User: My target is a HAD family hydrolase from Lactococcus: MKEIKNIIFDWDNTLFPFKKYWETAHRKVFLDLIDFQDEFSIDDFMAKYREVDEQLWPLVHEGKMTIEQLREERVRQVLDYYAIHYKENFVRLFFDIFLTALLEEIEVDQNLLSKMQELSQKYNIAILSNGESGEQREKIKRFGFEKMFPVYISAETGLTKPDQAAFHNILEKEGFDPEATLMVGDLLEHDILPAQKLGLATAYIGHDDKGTADKTYESIEDFLEDFLK

My starting minibinder is: GIEELKKKRDAYEKYPEGMSIPELEELLKETKEELEKLKNKVAEKGNSFDDDELIEQLANVLEFKFVIKEKIKEKKKEEAQ

Predicted complex (target, then binder):
Amino acid sequence: MKEIKNIIFDWDNTLFPFKKYWETAHRKVFLDLIDFQDEFSIDDFMAKYREVDEQLWPLVHEGKMTIEQLREERVRQVLDYYAIHYKENFVRLFFDIFLTALLEEIEVDQNLLSKMQELSQKYNIAILSNGESGEQREKIKRFGFEKMFPVYISAETGLTKPDQAAFHNILEKEGFDPEATLMVGDLLEHDILPAQKLGLATAYIGHDDKGTADKTYESIEDFLEDFLK
Amino acid sequence: GIEELKKKRDAYEKYPEGMSIPELEELLKETKEELEKLKNKVAEKGNSFDDDELIEQLANVLEFKFVIKEKIKEKKKEEAQ
């Protein structure tokens, strides 16, 4: 096996702690919109919202639902569950409100940023993200990663993981030799398996994969501890 | 009122760098007061989001609240350096 010279990172839930901001921003928005005093608590509401979200994501992974459809449907279902009346205009506007709240909460993780800067002295680094251009660019900017590394976003390139073309494009544009390149991500089907088919080494960030990726880490911090030795 | 807040939002959007931290904090306070008035209107309707005009006003005020909060954080970081 050739020595690793290049690392491609996924963004959401790999470098960027999207689940953390997802939770806190939704909580704040729902508290600002709904009077929770009498019949249900914000904690119960958020628990139901998370349950609906978890039930819908498999449909997105299977290609049966778009991310935009999921974002609207989870709002409909939680409001329906609590018998809260709404029109579709509210459902369509909700994600923009949430995104504004999420972006406001983003703070630079100085420890992570410092370690990524150190890693870039040893490896050529690029980021490969599925998502909407403006949304991902704002997350990157506010998290302190603006102009640090080349960033490839599916809405900008037209090439979406798990399509191998998304990986081919970044490898070609950056001049990365596949056999000397590591893909780091949190989704088996979208990050790890396609990268393996192209001969990339793989590192999985998560709990549920044993033996599929070449390396598995519970967190990006654990990955960095290993690779900065 | 909401018409006054709209005027201040328009001024902010045109000249965001011209507002001081105390001015932004006062704007945030006014924005929160309007948000509470709109939230109370929703609560009076049984937590209902079925009035398009009210929904649009609520969404605009809430988004603006978060935009102001971010601007205050940015200016405080700059002054701390």
């Amino acid at each position: 096996m050739k020595e690793i010279k290049n690392i491609i990172f996924d963004w959401d839930n790999t470098l960027f702690p999207f689940k953390k901001y997802w939770e806190t921003a939704h909580r704040k928005v729902f508290l600002d919109l709904i009077d929770f005093q009498d019949e249900f608590s914000i904690d119960d509401f958020m628990a139901k919202y998370r349950e609906v979200d978890e039930q819908l994501w498999p449909l997105v992974h299977e290609g049966k639902m778009t991310i935009e459809q999921l974002r609207e449907e989870r709002v409909r279902q939680v409001l329906d569950y609590y018998a809260i009346h709404y029109k579709e205009n509210f459902v369509r506007l909700f994600f923009d409100i949430f995104l504004t709240a999420l972006l406001e909460e983003i703070e630079v993780d100085q420890n992570l940023l410092s370690k990524m800067q150190e890693l870039s002295q040893k490896y050529n680094i690029a980021i490969l993200s599925n998502g909407e251009s403006g949304e991902q660019r704002e997350k990157i900017k506010r998290f302190g990663f603006e102009k640090m590394f080349p960033v490839y976003i599916s809405a900008e390139t037209g090439l979406t993981k798990p399509d191998q073309a998304a990986f081919h494009n970044i490898l070609e544009k950056e001049g990365f030799d596949p056999e000397a390149t590591l893909m780091v991500g949190d989704l088996l089907e979208h990050d790890i398996l396609p990268a393996q088919k192209l001969g990339l080494a793989t590192a999985y960030i998560g709990h549920d994969d044993k033996g599929t990726a070449d390396k598995t880490y519970e967190s990006i911090e654990d990955f960095l501890e290993d690779f900065l030795k | 009122g909401i018409e006054e807040l709209k005027k201040k939002r328009d001024a902010y959007e045109k000249y965001p760098e011209g507002m001081s931290i105390p001015e932004l904090e006062e704007l945030l306070k006014e924005t929160k007061e309007e948000l509470e008035k709109l939230k109370n209107k929703v609560a009076e309707k049984g937590n209902s989001f079925d009035d398009d005009e009210l929904i649009e006003q609520l969404a605009n005020v809430l988004e603006f609240k978060f935009v102001i909060k971010e601007k205050i954080k940015e200016k405080k970081k700059e002054e701390a350096q």

How does it sit?

Reply: The structures and outcomes here are all computed, not measured. Binder helix 3 lays I55, L58, A59 and L62 along a hydrophobic patch formed by target L33, F90 and I97, then forms salt bridges with target D32, E104 and R142. In the preceding loop, F49 nestles among target L33, I34, I84, Y86 and F90. Binder helix 2 meets target L31, D32 and D35.

User: Call the best design so far the template. If K39I, D50Y, D52Y and I55N were built together, would they beat it?

Reply: Probably not; they are predicted to fall far short. K39 loses the amine that hydrogen-bonds to the target L31 backbone, and I55, against target F90, turns polar. Tyrosines add bulk near target Y86 and K87. Any of these could hurt, but there is no reliable pose to check.

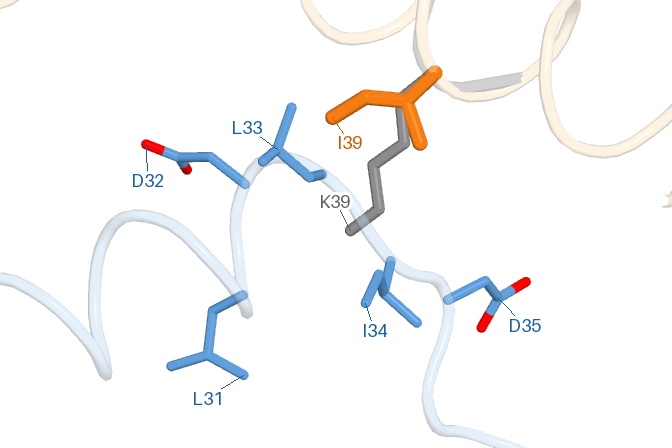
K39I laid onto the template's pose near target L31 and D35, with the old side chain gray, the new orange and the target blue. These views use one predicted model apiece and draw its polar contacts as dashes; only those that persist from model to model count as bonds in the text.

User: Would ordering A59W give me a better binder?

Reply: Yes, a far better one is predicted, and it becomes the template. A59 touches only target I97, whereas tryptophan reaches from helix 3 to L33, F90, L93 and F94 as well. Its broad ring probably fills hydrophobic space that alanine leaves open.

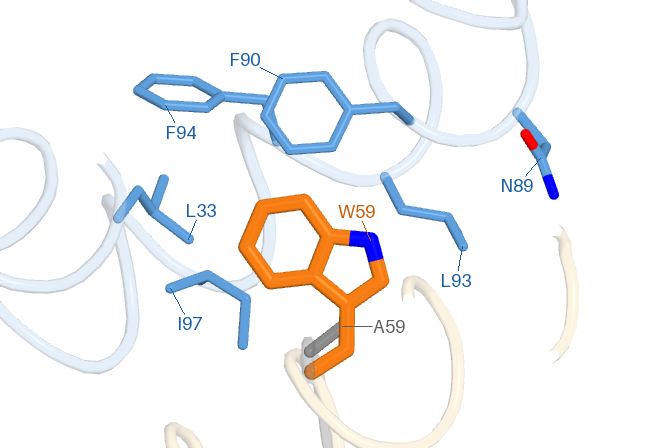
A59W among target L33, F90, L93, F94 and I97.

User: With N47D, E63D, F66Y and K73R, would the binder lose grip?

Reply: Yes, its predicted grip loosens greatly. In the template, N47 and K73 hydrogen-bond to the target backbone at D35 and E104, E63 grazes target I97, and F66 rests on target T100, A101 and E104. The changes look conservative, but the variant cannot be placed reliably, so the cause is unclear.

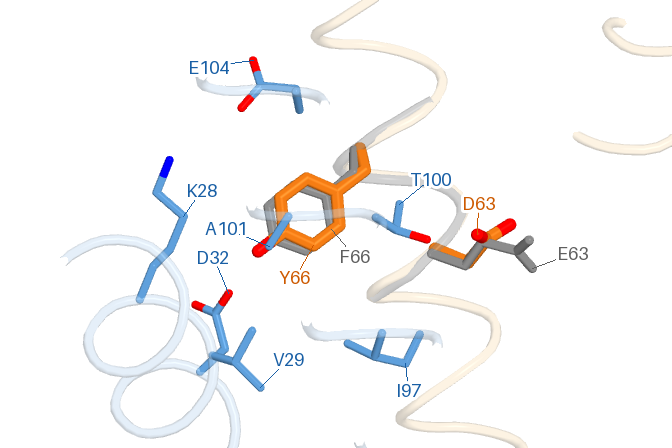
F66Y and E63D laid onto the template's pose near target I97, T100, A101 and E104.

User: Where does L35Q land relative to the template?

Reply: Below it, by prediction. On helix 2, glutamine keeps leucine's contact with target D32 and adds a hydrogen bond to its backbone. However, helix 3 loses contacts, including K73's salt bridge to target E104, which may outweigh the gain.

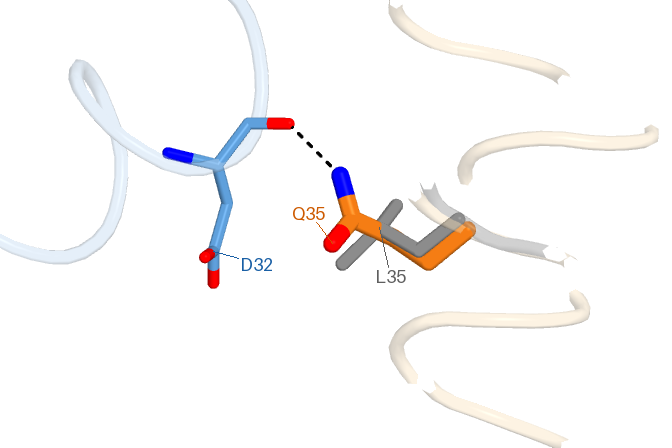
L35Q beside target D32.

User: Assuming F49D were built, would it beat the template?

Reply: Probably not; it is expected to fall far short. F49 sits in a hydrophobic pocket while its backbone hydrogen-bonds to target H85 and K87. No dependable pose emerges with aspartate, plausibly because it removes the ring and would bury a charge.

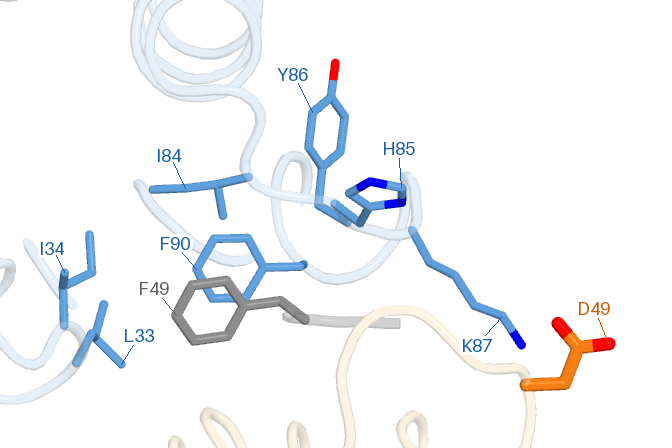
F49D laid onto the template's pose near target I34, I84, Y86 and F90.

User: Would ordering L35Q, A43L and F49R get me a better binder?

Reply: No, a much worse one is predicted, with no trustworthy pose. L35Q is already unfavorable alone, A43L adds bulk against target D35, and F49R brings a charge to the hydrophobic pocket. Their effects cannot be separated here.

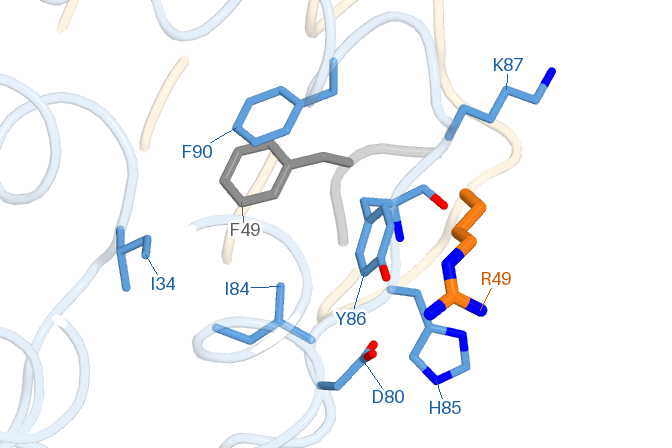
F49R laid onto the template's pose near target I84, Y86 and F90.

User: If L35N, D52N and W59I were made, would the grip loosen?

Reply: Yes, sharply, in the prediction. Of tryptophan's target partners, isoleucine keeps only I97. N52 gives up a salt bridge to target K87, and N35 trades packing against target D32 for a backbone hydrogen bond. The lost ring is a likely contributor.

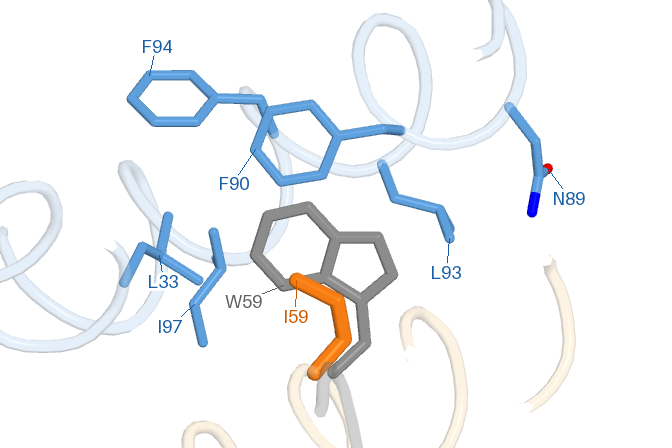
W59I among target L33, F90, L93, F94 and I97.

User: Where do V42Y, F49Y, D52Y and K69H together land?

Reply: Far below the template, as computed. Tyrosines replace V42 near target L33, F49 in the pocket and D52 at target K87, while K69H removes a lysine paired with target E104. Crowding or lost charge pairs could be responsible, though the pose is too uncertain to tell.

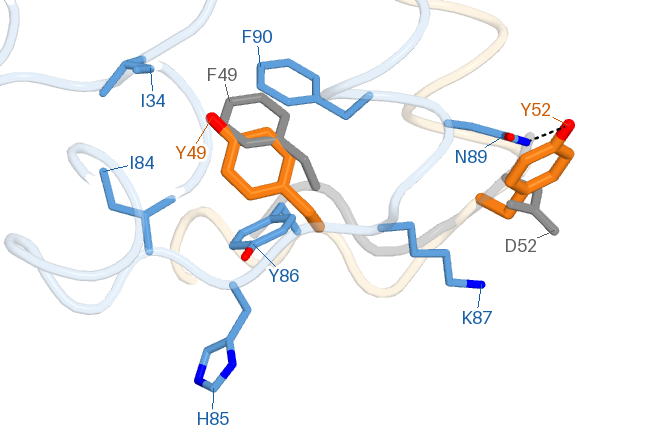
F49Y and D52Y near target Y86, K87, N89 and F90.

User: Would a variant with I2Y, I55V and L62I beat the template?

Reply: Most likely, yes; it is predicted to bind better and becomes the template. Position 2, on helix 1, has no consistent target contact before or after. V55 still meets target F90, and I62 keeps target D32 and L33 but loses I97. These contacts do not explain the gain.

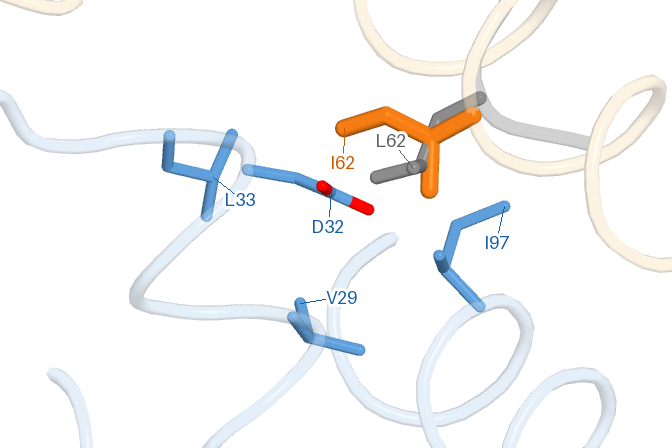
L62I near target V29, D32, L33 and I97.

User: Would ordering S48A, F49L, W59A and E70M improve on that?

Reply: No, an equivalent binder is predicted, so the template stays. A48, like serine, only skims target H85. L49 keeps target I84, Y86 and F90 but loses L33 and I34, and A59 reaches only target L93 and I97. M70 exchanges a salt bridge with target R142 for wider packing that includes L103 and E104. Gains may offset losses.

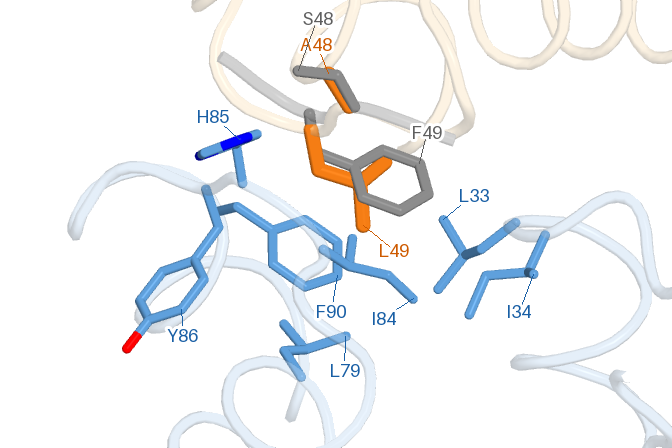
F49L and S48A near target I84, H85, Y86 and F90.

User: If L35Q were made on this template, would it lose grip?

Reply: Yes, its modelled grip loosens. Glutamine again stays against target D32 and adds a hydrogen bond, while binder F66 loses touch with target K28. The new bond may barely repay the cost of taking polar groups out of water.

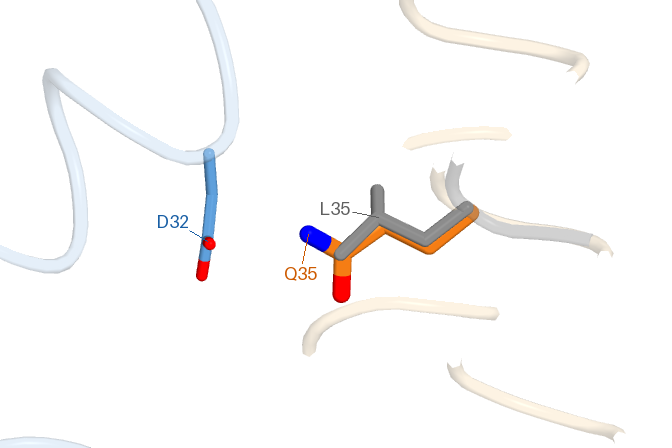
L35Q next to target D32.

User: Where does W59A alone land?

Reply: Below the template, by prediction. Alanine retains only target I97, and binder K39 loses its hydrogen bond to target L31. This again suggests that the ring fills useful space.

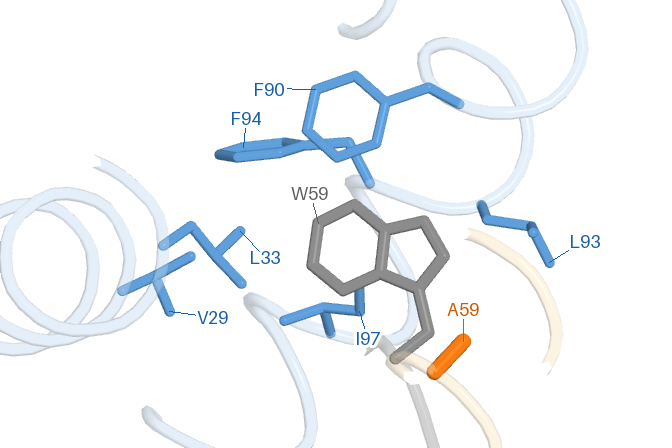
W59A among target L33, F90, L93, F94 and I97.

User: Assuming W59S were built, would it beat the template?

Reply: Probably not; it is expected to fall short. Small, polar serine also keeps only target I97, and the binder shifts position. Uncovering the hydrophobic patch is the likely cost.

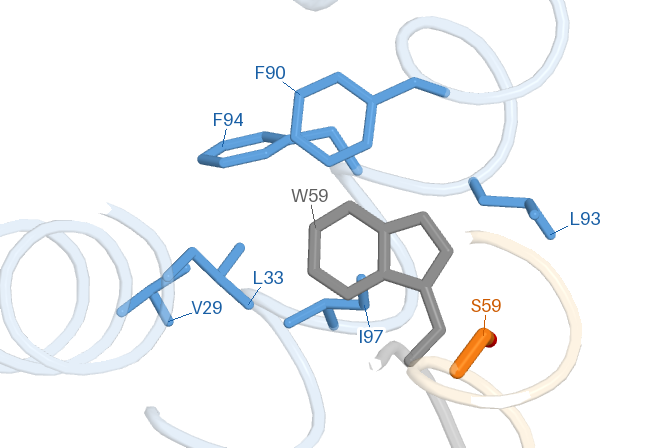
W59S among target L33, F90, L93, F94 and I97.

User: Would ordering P16I, L35Q, W59A and E63I give me a better binder?

Reply: Yes, a better one is predicted, and all four changes enter the template. Where E63 only brushes target I97 and T100, I63 settles against both and D96. A59 keeps just target L93 and I97, Q35 hydrogen-bonds to target D32, and position 16 still makes no consistent contact. Binder Y2 now reaches target L99, G134 and E135. Since L35Q and W59A each hurt alone, E63I, P16I or the combination presumably compensates.

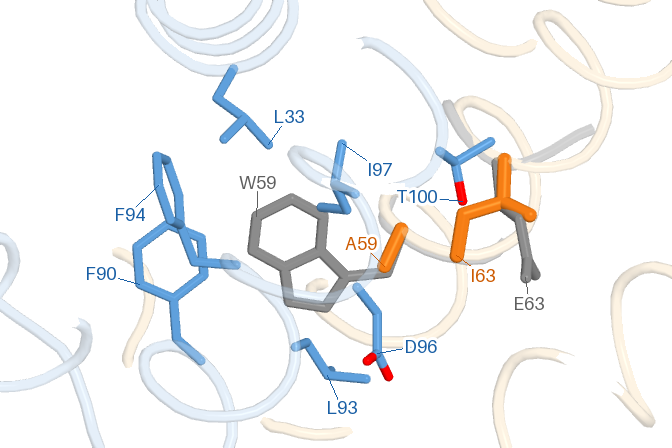
W59A and E63I near target L93, D96, I97 and T100.

User: If A59P were made, would it lose grip?

Reply: No, its predicted grip stays about the same, and the template keeps alanine. Proline holds target I97 but loses L93, while binder D52 regains its salt bridge to target K87. Proline often strains helices, and the contacts do not clearly explain this tolerance.

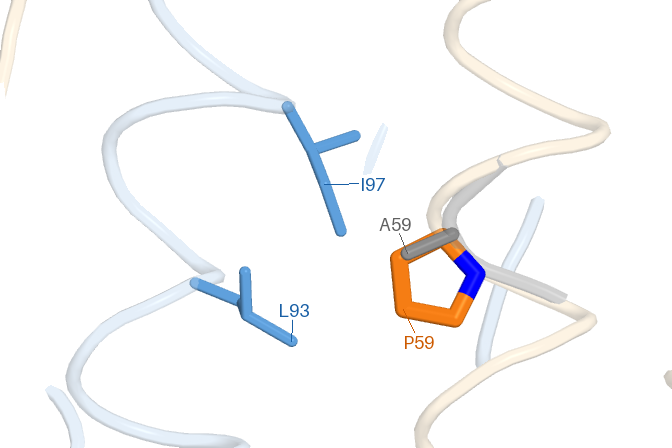
A59P beside target L93 and I97.

User: Where does a variant with R9W, F49V and E56I land?

Reply: Far below the template, in the prediction. W9 stays on target T100 and removes a positive charge near target R142, while position 56 mostly withdraws from target L93. V49 keeps its backbone hydrogen bonds but loses target L33, I34 and I84. An underfilled pocket is plausible, though this trial does not isolate it.

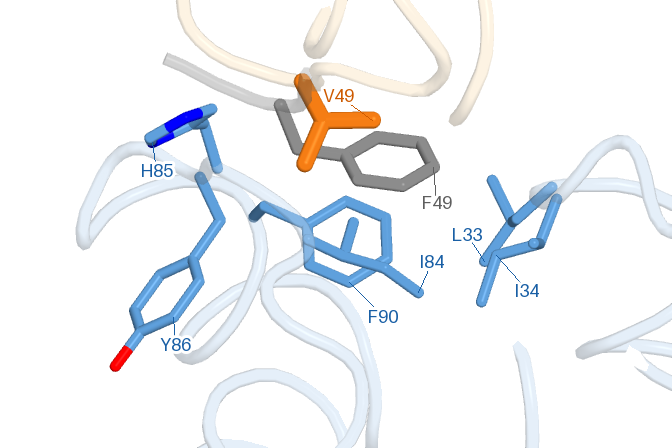
F49V among target L33, I34, I84, Y86 and F90.

User: Which design is best overall?

Reply: The one carrying I2Y, P16I, L35Q, I55V, L62I and E63I, with position 59 back at alanine. Its interface is confidently modelled, and it is predicted to bind far better than the start: GYEELKKKRDAYEKYIEGMSIPELEELLKETKEEQEKLKNKVAEKGNSFDDDELVEQLANVIIFKFVIKEKIKEKKKEEAQ

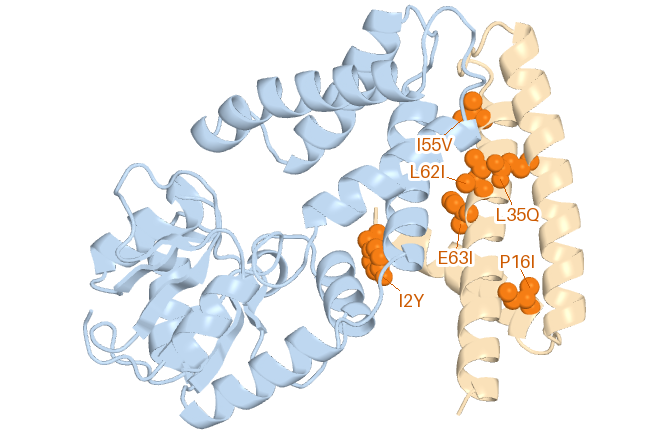
The final complex, with the target pale blue, the binder pale orange and side chains that differ from the start as orange spheres.

User: What does this target want from a binder?

Reply: The predictions favor a sizeable hydrophobic side chain at binder position 49, beside target I84, Y86 and F90. Phenylalanine suits it, and leucine is tolerated in one combination. Avoid aspartate; arginine, tyrosine and valine are also suspect, though they appear only alongside other changes.

They also favor hydrophobic cover from helix 3 around target I97, either tryptophan at 59 or, in the final combination, isoleucine at 63, supported by aliphatic residues at 55, 58 and 62 and aromatic F66. Avoid shrinking W59 or introducing Q35 as a lone change.

Around that core, the best design keeps K39 and N47 hydrogen-bonded to the target backbone, and K65, E70 and K73 paired with target D32, R142 and E104 respectively, although no trial tests these individually.